# Editing a nanobody against a PaaI family thioesterase

The starting design was a 117-residue nanobody (VHH) set against a strand and the neighbouring helices of a PaaI family thioesterase from Lactobacillaceae.

Target sequence: MDLIKYLGIETIELTAQKVRLRLAVTPQVSQPAGLVHGGINCVLAETAASLGASYQLDKNQQAVGSQINTSHLCAVRQGWLWVQATPVRQGRRQEVWIARTYQKSPAETTSLSTVTLSIINST

Starting nanobody: QVQLQESGGGLVQPGGSLRLSCAASGSTISDNIVGWYRQAPGKQREPVAISLTSGRLTYAEPVKGRFTISRDNAQNKVYLQMNSLKPEDTAVYYCWLLSTSGYPPSWGQGTQVTVSS

In silico complex, binder last:
């Protein structure tokens, strides 16, 4: 069972310019104090950026995450946690995406991430 | 190792219908984003129909209302029902699977669809 399936992450929107995912807040994603673990923000951001970068790749290419930087802005306790990722740069060998997690709208951001992906050829 | 095998292509007259099938092995389609791409001679490969893990479906504008993607999770197959076919639909159609776990997409070998006027 892979991590994304284990966490119950659903893909809601997927284009080369915008990716949206969500998960239901359950004990699986929570830390002992009952808040969503901050690392979940990173998983959502990494996954969204990776899917966006991979969406239009040729069969001999893959997008591999090389860096993520995440600021955790608001605590999340229950409900649904969403991520929206949009590209900043989509180059031949590198893409940079910004991802925002939220519960109501992307403007009410609960975490902010930058994700850098290397575009490499599969051998 | 994920393997995808397309079938159902062929020669059809304009206005006709075809149903493409894709058999998957080595992974379960229910856990993955699946879809169909096509590549016409001299053109880049383009998405045609994508089925997301949420159950949402997306279609390229030229095929909306004419093509329908569906899944059969019990048989681990993906289908593309193509109605009202036009000469511009002539292409090699590829089954496509993208894991949400960051692996590169998997591609089938392709099946030729030719719509002759």
């Amino acid at each position: 069972m892979d991590l994304i399936k284990y966490l119950g992450i659903e893909t809601i929107e997927l284009t080369a310019q915008k990716v949206r995912l969500r998960l239901a807040v359950t004990p699986q994603v929570s830390q002992p104090a009952g808040l969503v673990h901050g690392g979940i923000n990173c998983v959502l951001a990494e996954t969204a950026a990776s899917l966006g970068a991979s969406y239009q790749l040729d069969k001999n290419q893959q997008a591999v995450g090389s860096q993520i930087n995440t600021s955790h802005l608001c605590a999340v306790r229950q409900g649904w946690l969403w991520v929206q990722a949009t590209p900043v740069r989509q180059g031949r060998r590198q893409e940079v995406w910004i991802a925002r997690t939220y519960q109501k709208s992307p403007a009410e951001t609960t975490s902010l991430s930058t994700v850098t992906l290397s575009i490499i050829n599969s051998t | 190792q994920v393997q995808l095998q397309e079938s159902g292509g062929g020669l059809v007259q304009p206005g006709g219908s075809l149903r493409l099938s894709c058999a998957a092995s080595g992974s379960t389609i229910s856990d993955n984003i699946v879809g169909w791409y096509r590549q016409a001679p001299g053109k880049q490969r383009e998405p045609v129909a994508i089925s997301l893990t949420s159950g949402r479906l997306t279609y390229a504008e030229p095929v909306k209302g004419r093509f329908t993607i569906s899944r059969d999770n019990a048989q681990n197959k993906v289908y593309l029902q193509m109605n009202s076919l036009k000469p511009e639909d002539t292409a090699v159609y590829y089954c496509w699977l993208l894991s949400t776990s960051g692996y590169p997409p998997s591609w089938g070998q392709g099946t030729q669809v030719t719509v002759s006027s």

Residues are numbered sequentially along each chain, not by an antibody scheme. In CDR1, the binder's D31 formed a salt bridge with target K5, and I33 lay against target T11, L14 and L51. CDR2 followed the target strand from T11 to L14, through L52, T53, S54 and R56. CDR3 met target D2, I4, L51, S54 and Q62, while framework residues Y37 and W107 reached target Y55 and K59.

All structures here were computed, and each effect reflects how a prediction rated the interface, not a measurement. Every edit was made to the binder, and each design was compared with the best so far, called the working design.

## CDR1, CDR2 and the target strand

The first design combined D31Y, I33T and G102R, and was predicted to bind far worse. Together the edits removed the charge paired with target K5, made the side chain facing L14 and L51 smaller and more polar, and put a long cation in place of a glycine that grazed target A63. No reliable pose emerged, and the loss could not be assigned to one edit.

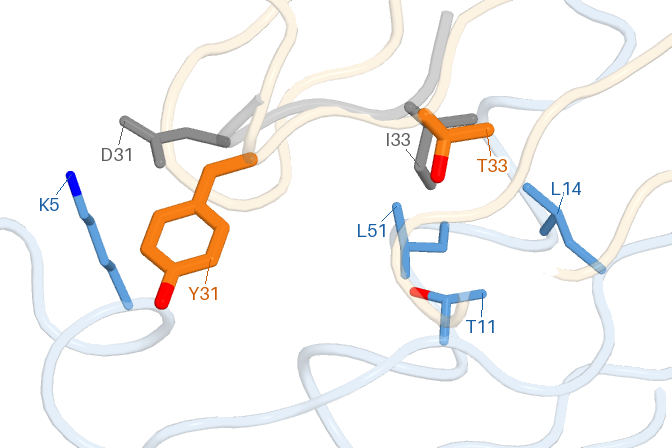
I33T and D31Y near target K5, T11, L14 and L51, with old side chains gray, new ones orange and target residues blue. Here and below, any dashes link polar atoms that lie close in one sampled model; a bond that most other predictions lack is treated as absent in the text.

I33A alone also underperformed badly in silico, leaving the binder's placement uncertain. Isoleucine had reached target T11, L14 and L51. Alanine's methyl group was probably too short to cover this largely hydrophobic patch.

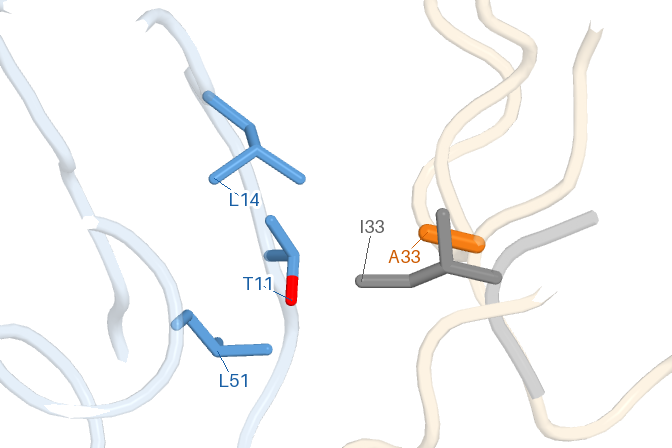
I33A beside target T11, L14 and L51.

The combination of L52I, S54N and G102D was predicted to be very harmful. The binder's L52 had rested on target T11, E13 and L14, and its S54 had hydrogen-bonded to the T11 backbone. With no dependable pose, altered branching at 52, a larger polar group at 54 and a new charge at 102 all remained possible causes.

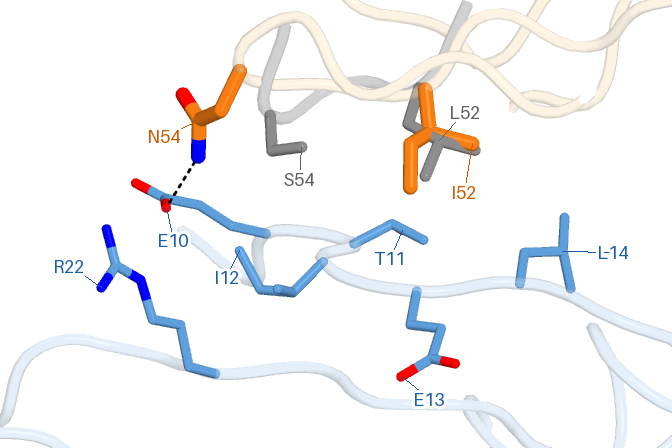
L52I and S54N with target E10 through L14 and R22.

T53N was predicted to be harmless. Asparagine kept threonine's hydrogen bond to the backbone of target T11, suggesting that either small polar side chain could serve. Nearby, the binder's L52 replaced its S54 against target I12. The edit brought no advantage and was not kept.

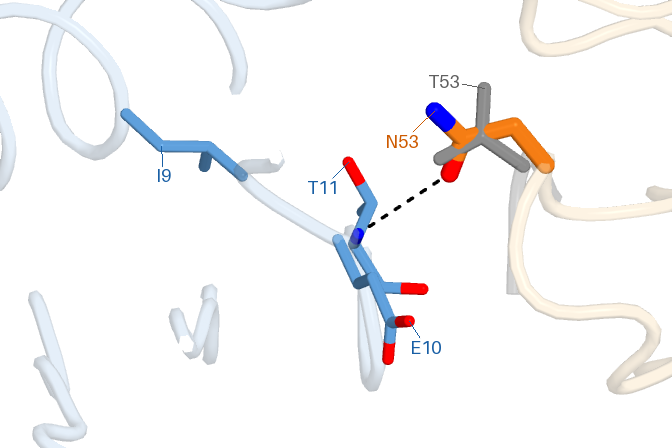
T53N beside target I9, E10 and T11.

With L52D, the design was predicted to bind worse, and its pose could not be trusted. Leucine had covered target T11, E13 and L14. Aspartate offered less nonpolar surface and would have brought a negative charge near E13, either of which might explain the decline.

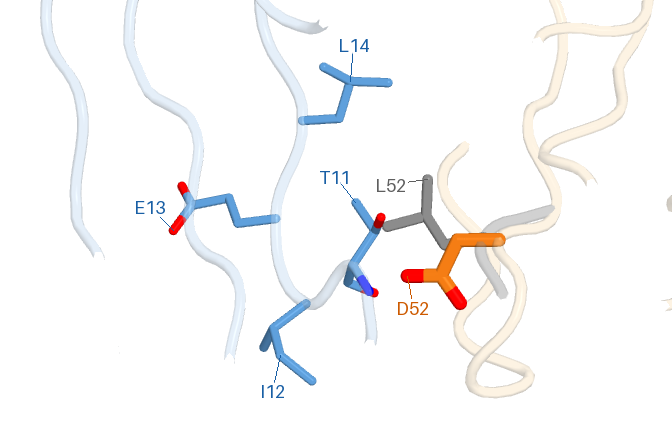
L52D, laid onto the earlier design's pose, with target T11 through L14.

Pairing I33M with L52T produced a design that underperformed by a wide margin in silico. Both original side chains had touched target T11 and L14. A flexible methionine and a shorter, more polar threonine may have fitted that shared surface poorly, but no credible pose showed how.

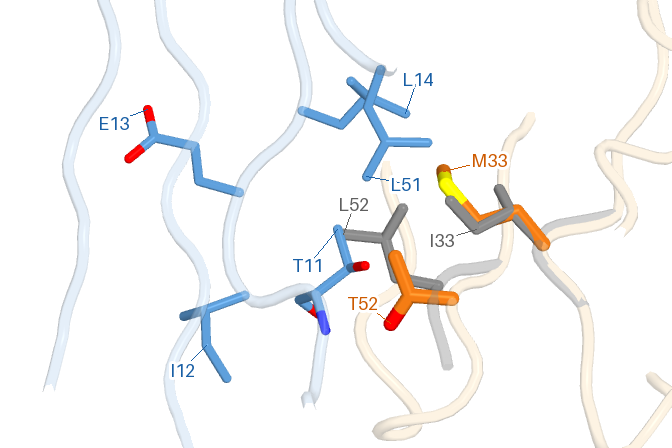
I33M and L52T, laid onto the earlier design's pose, with target T11 through L14 and L51.

On its own, D31Y was predicted to be harmless. Tyrosine gave up the salt bridge but still lay against target K5. This pointed to I33T, G102R or the combination as the source of the first design's loss.

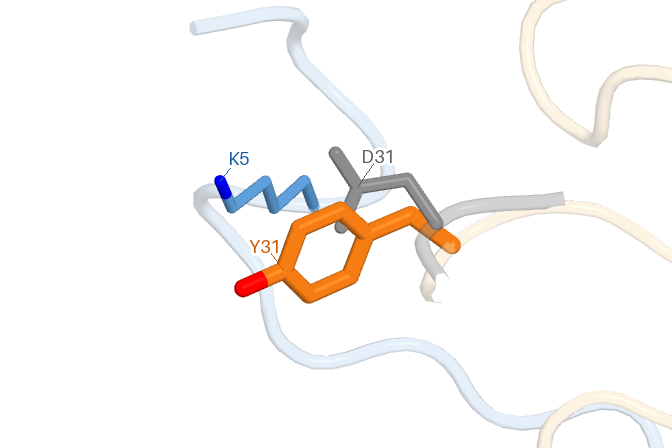
D31Y next to target K5.

A design carrying S54G, T58S and P104L performed about as well in silico as the working design. Glycine dropped the binder serine's contacts with target T11 and I12, position 58 stayed off the interface, and leucine touched target Q62 as proline had. The binder's Y103 gained contact with target T47, so gains and losses may have cancelled.

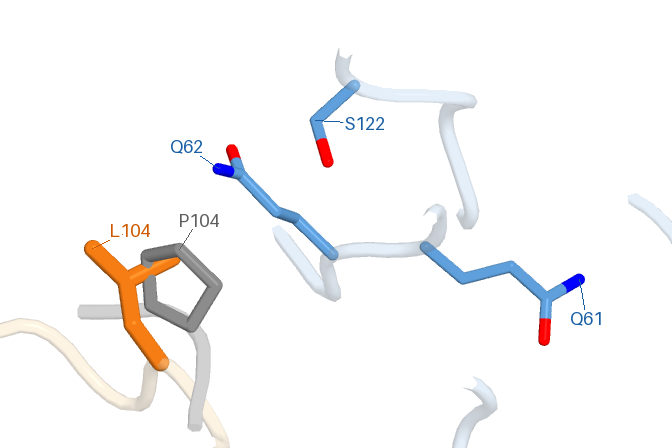
P104L among target Q61, Q62 and S122.

Predicted binding fell sharply with L52K, T53R and G102F. Long cationic side chains replaced the leucine on the target strand and the threonine bonded to the T11 backbone, while a ring replaced the glycine near target A63. Crowding was plausible, but the pose was too uncertain to confirm it.

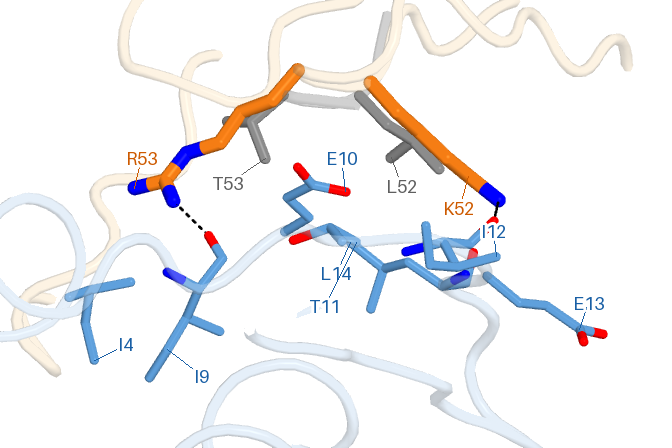
L52K and T53R with target I4 and I9 through L14.

D31V left predicted binding about the same. Like tyrosine, valine touched target K5 without a salt bridge, again suggesting that the charge pair was dispensable. The binder's Y37 also lost its hydrogen bond to the target Y55 backbone, at no evident cost. The starting sequence remained the working design.

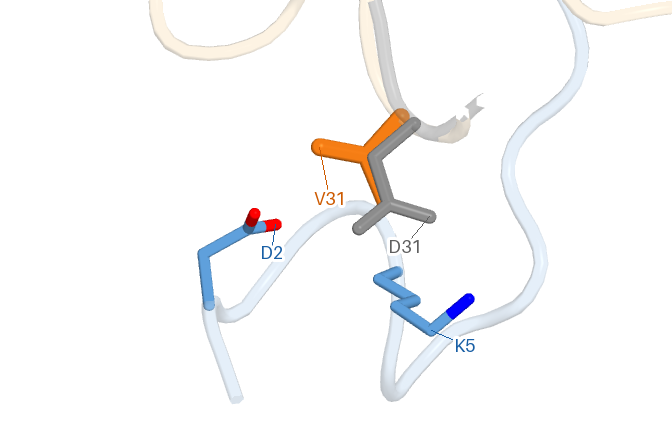
D31V near target D2 and K5.

## CDR3 and the target helices

T100I was predicted to be harmless. Threonine had touched target I4 and L51, whereas isoleucine kept I4 and reached I9 and E10 instead. The site accepted a hydrophobic side chain, although the shifted packing brought no net gain.

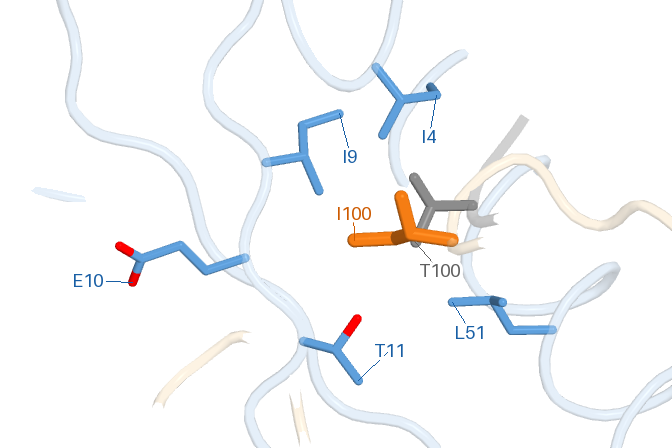
T100I among target I4, I9, E10, T11 and L51.

Together, S101Y and P105W neither outperformed nor underperformed in silico. Tyrosine traded serine's hydrogen bond to target D2 for one to the L3 backbone, and lay against D2 and I4. Where proline had only brushed target S54 and Q61, tryptophan covered Y55 and L57 and bonded to the L57 backbone. Lost packing by the binder's L98 and T100 may have offset these additions.

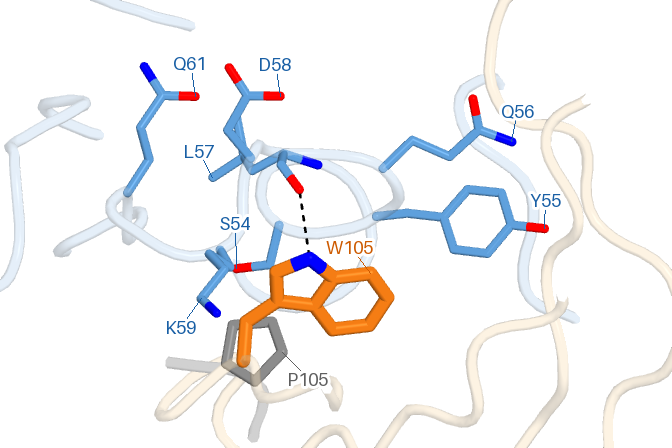
P105W with target S54 through K59 and Q61.

P104R was predicted to bind better and became the working design. Proline had rested on target Q62, while the longer arginine reached a hydrogen bond with target S122. Next door, the binder's Y103 gained a hydrogen bond to target T47 and packing on T47 and S50. Arginine's polar reach may have mattered, since the earlier design with leucine here had gained the T47 contacts without improving.

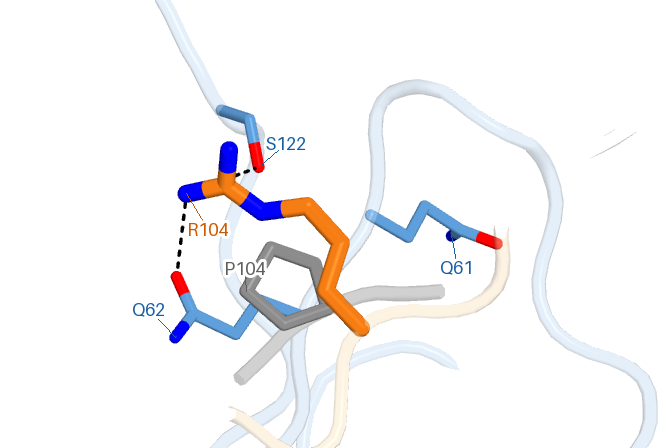
P104R beside target Q61, Q62 and S122.

Y103L was predicted to be harmless and was not carried forward. Leucine lost tyrosine's hydrogen bond to target T47 and its packing on T47, S50 and L51. The residue's backbone still bonded to target S54 and now also to the A63 backbone, which perhaps compensated for the missing ring.

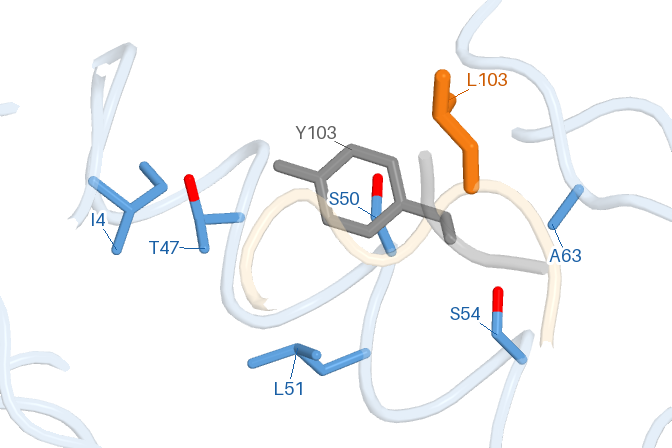
Y103L with target I4, T47, S50, L51, S54 and A63.

## The CDR2 and CDR3 sides of the interface

The design with R56E and P105Q strongly outperformed the working design in silico, and both edits were kept. Glutamate barely reached target I12, where arginine had packed, but it removed a positive charge near target R20. Glutamine replaced proline's packing on target L57 with hydrogen bonds to the backbone of target S54, Y55 and L57. The binder's I50 and L98 also closed onto Y55. Charge relief and a better-seated CDR3 were both plausible reasons, as neither edit was tried alone.

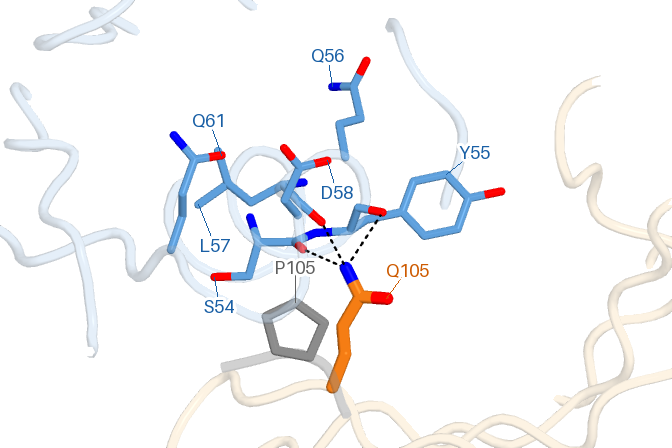
P105Q beside target S54 through D58 and Q61.

L52T with R104S was predicted to bind far worse. Leucine had spanned target T11 through L14, but threonine touched only T11, hydrogen-bonding to its backbone. Serine lost arginine's contact with target Q62 and found no lasting partner. Both shorter side chains left target surface uncovered, and either could have driven the loss.

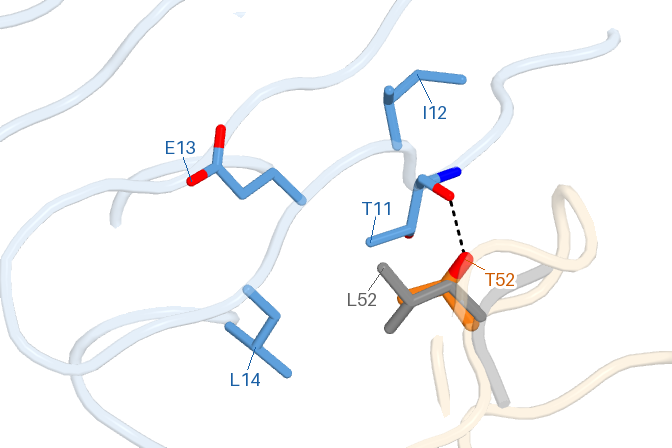
L52T against target T11 through L14.

The three edits E56L, R104N and Q105I were together predicted to be very harmful. Leucine restored packing on target I12, but asparagine scarcely reached Q62, and isoleucine exchanged glutamine's hydrogen bonds for packing on target S54 and L57. The binder's L98 left target Y55, and its S54 lost a backbone bond to target T11. Both sides of the interface seemed to have loosened, with no single edit isolated as the cause.

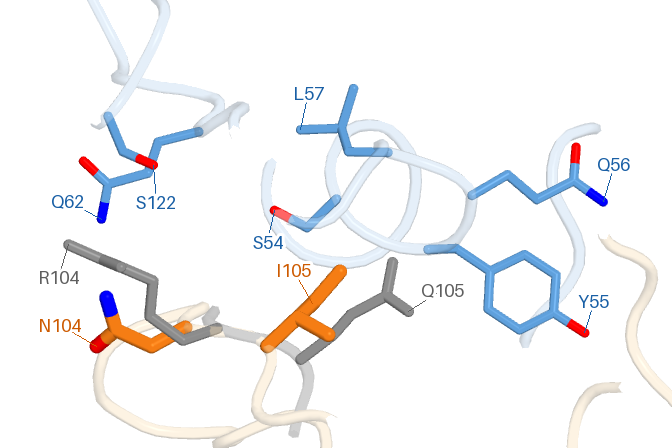
Q105I and R104N with target S54 through L57, Q62 and S122.

A design with T28S, T100V and Q105L outperformed the working design in silico and replaced it. Position 28 stayed clear of the target. Valine packed on target I4 and T11, where threonine had only skimmed I4 and L51. Leucine gave up glutamine's hydrogen bonds and settled against target Y55, while the binder's T53 gained hydrogen bonds to target T11. Better nonpolar fit may have contributed, though the credit was shared, and the glutamine bonds appeared replaceable.

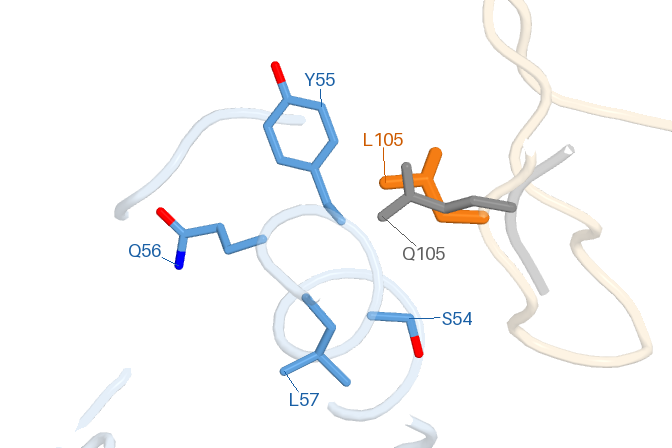
Q105L beside target S54, Y55, Q56 and L57.

## What the target wants from a binder

That last design was the best overall. It carried T28S, R56E, T100V, P104R and P105L, had a confidently modelled interface, and was predicted to bind far better than the start.

Final nanobody: QVQLQESGGGLVQPGGSLRLSCAASGSSISDNIVGWYRQAPGKQREPVAISLTSGELTYAEPVKGRFTISRDNAQNKVYLQMNSLKPEDTAVYYCWLLSVSGYRLSWGQGTQVTVSS

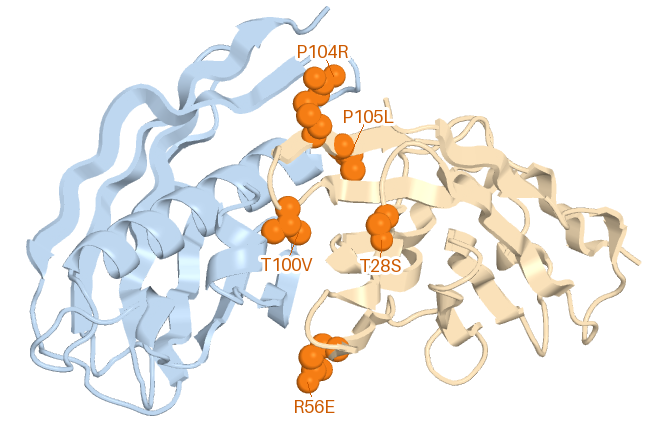
The final complex, with the target pale blue, the binder pale orange and side chains that differ from the start as orange spheres.

The predictions favored keeping the binder's I33 and L52 as hydrophobic cover for the target's T11 to L14 strand, with small polar residues at 53 and 54 bonding to T11. On the helical side, they favored a nonpolar group around target Y55, made of the binder's I50, W96, L98 and L105, though glutamine also served at 105. Valine at 100 was compatible with the surface around target I4.

Arginine at 104, near target Q62, was the only edit that improved predicted binding by itself, although its bond to S122 did not persist. Glutamate at 56, near target R20, had support only in combination. Position 31 accepted acidic, aromatic and aliphatic residues, and 103 accepted leucine in place of tyrosine.

The predictions argued most directly against shrinking I33 or putting an acid at 52. Shortening R104 or enlarging G102 also looked risky, but those edits were only ever made alongside others.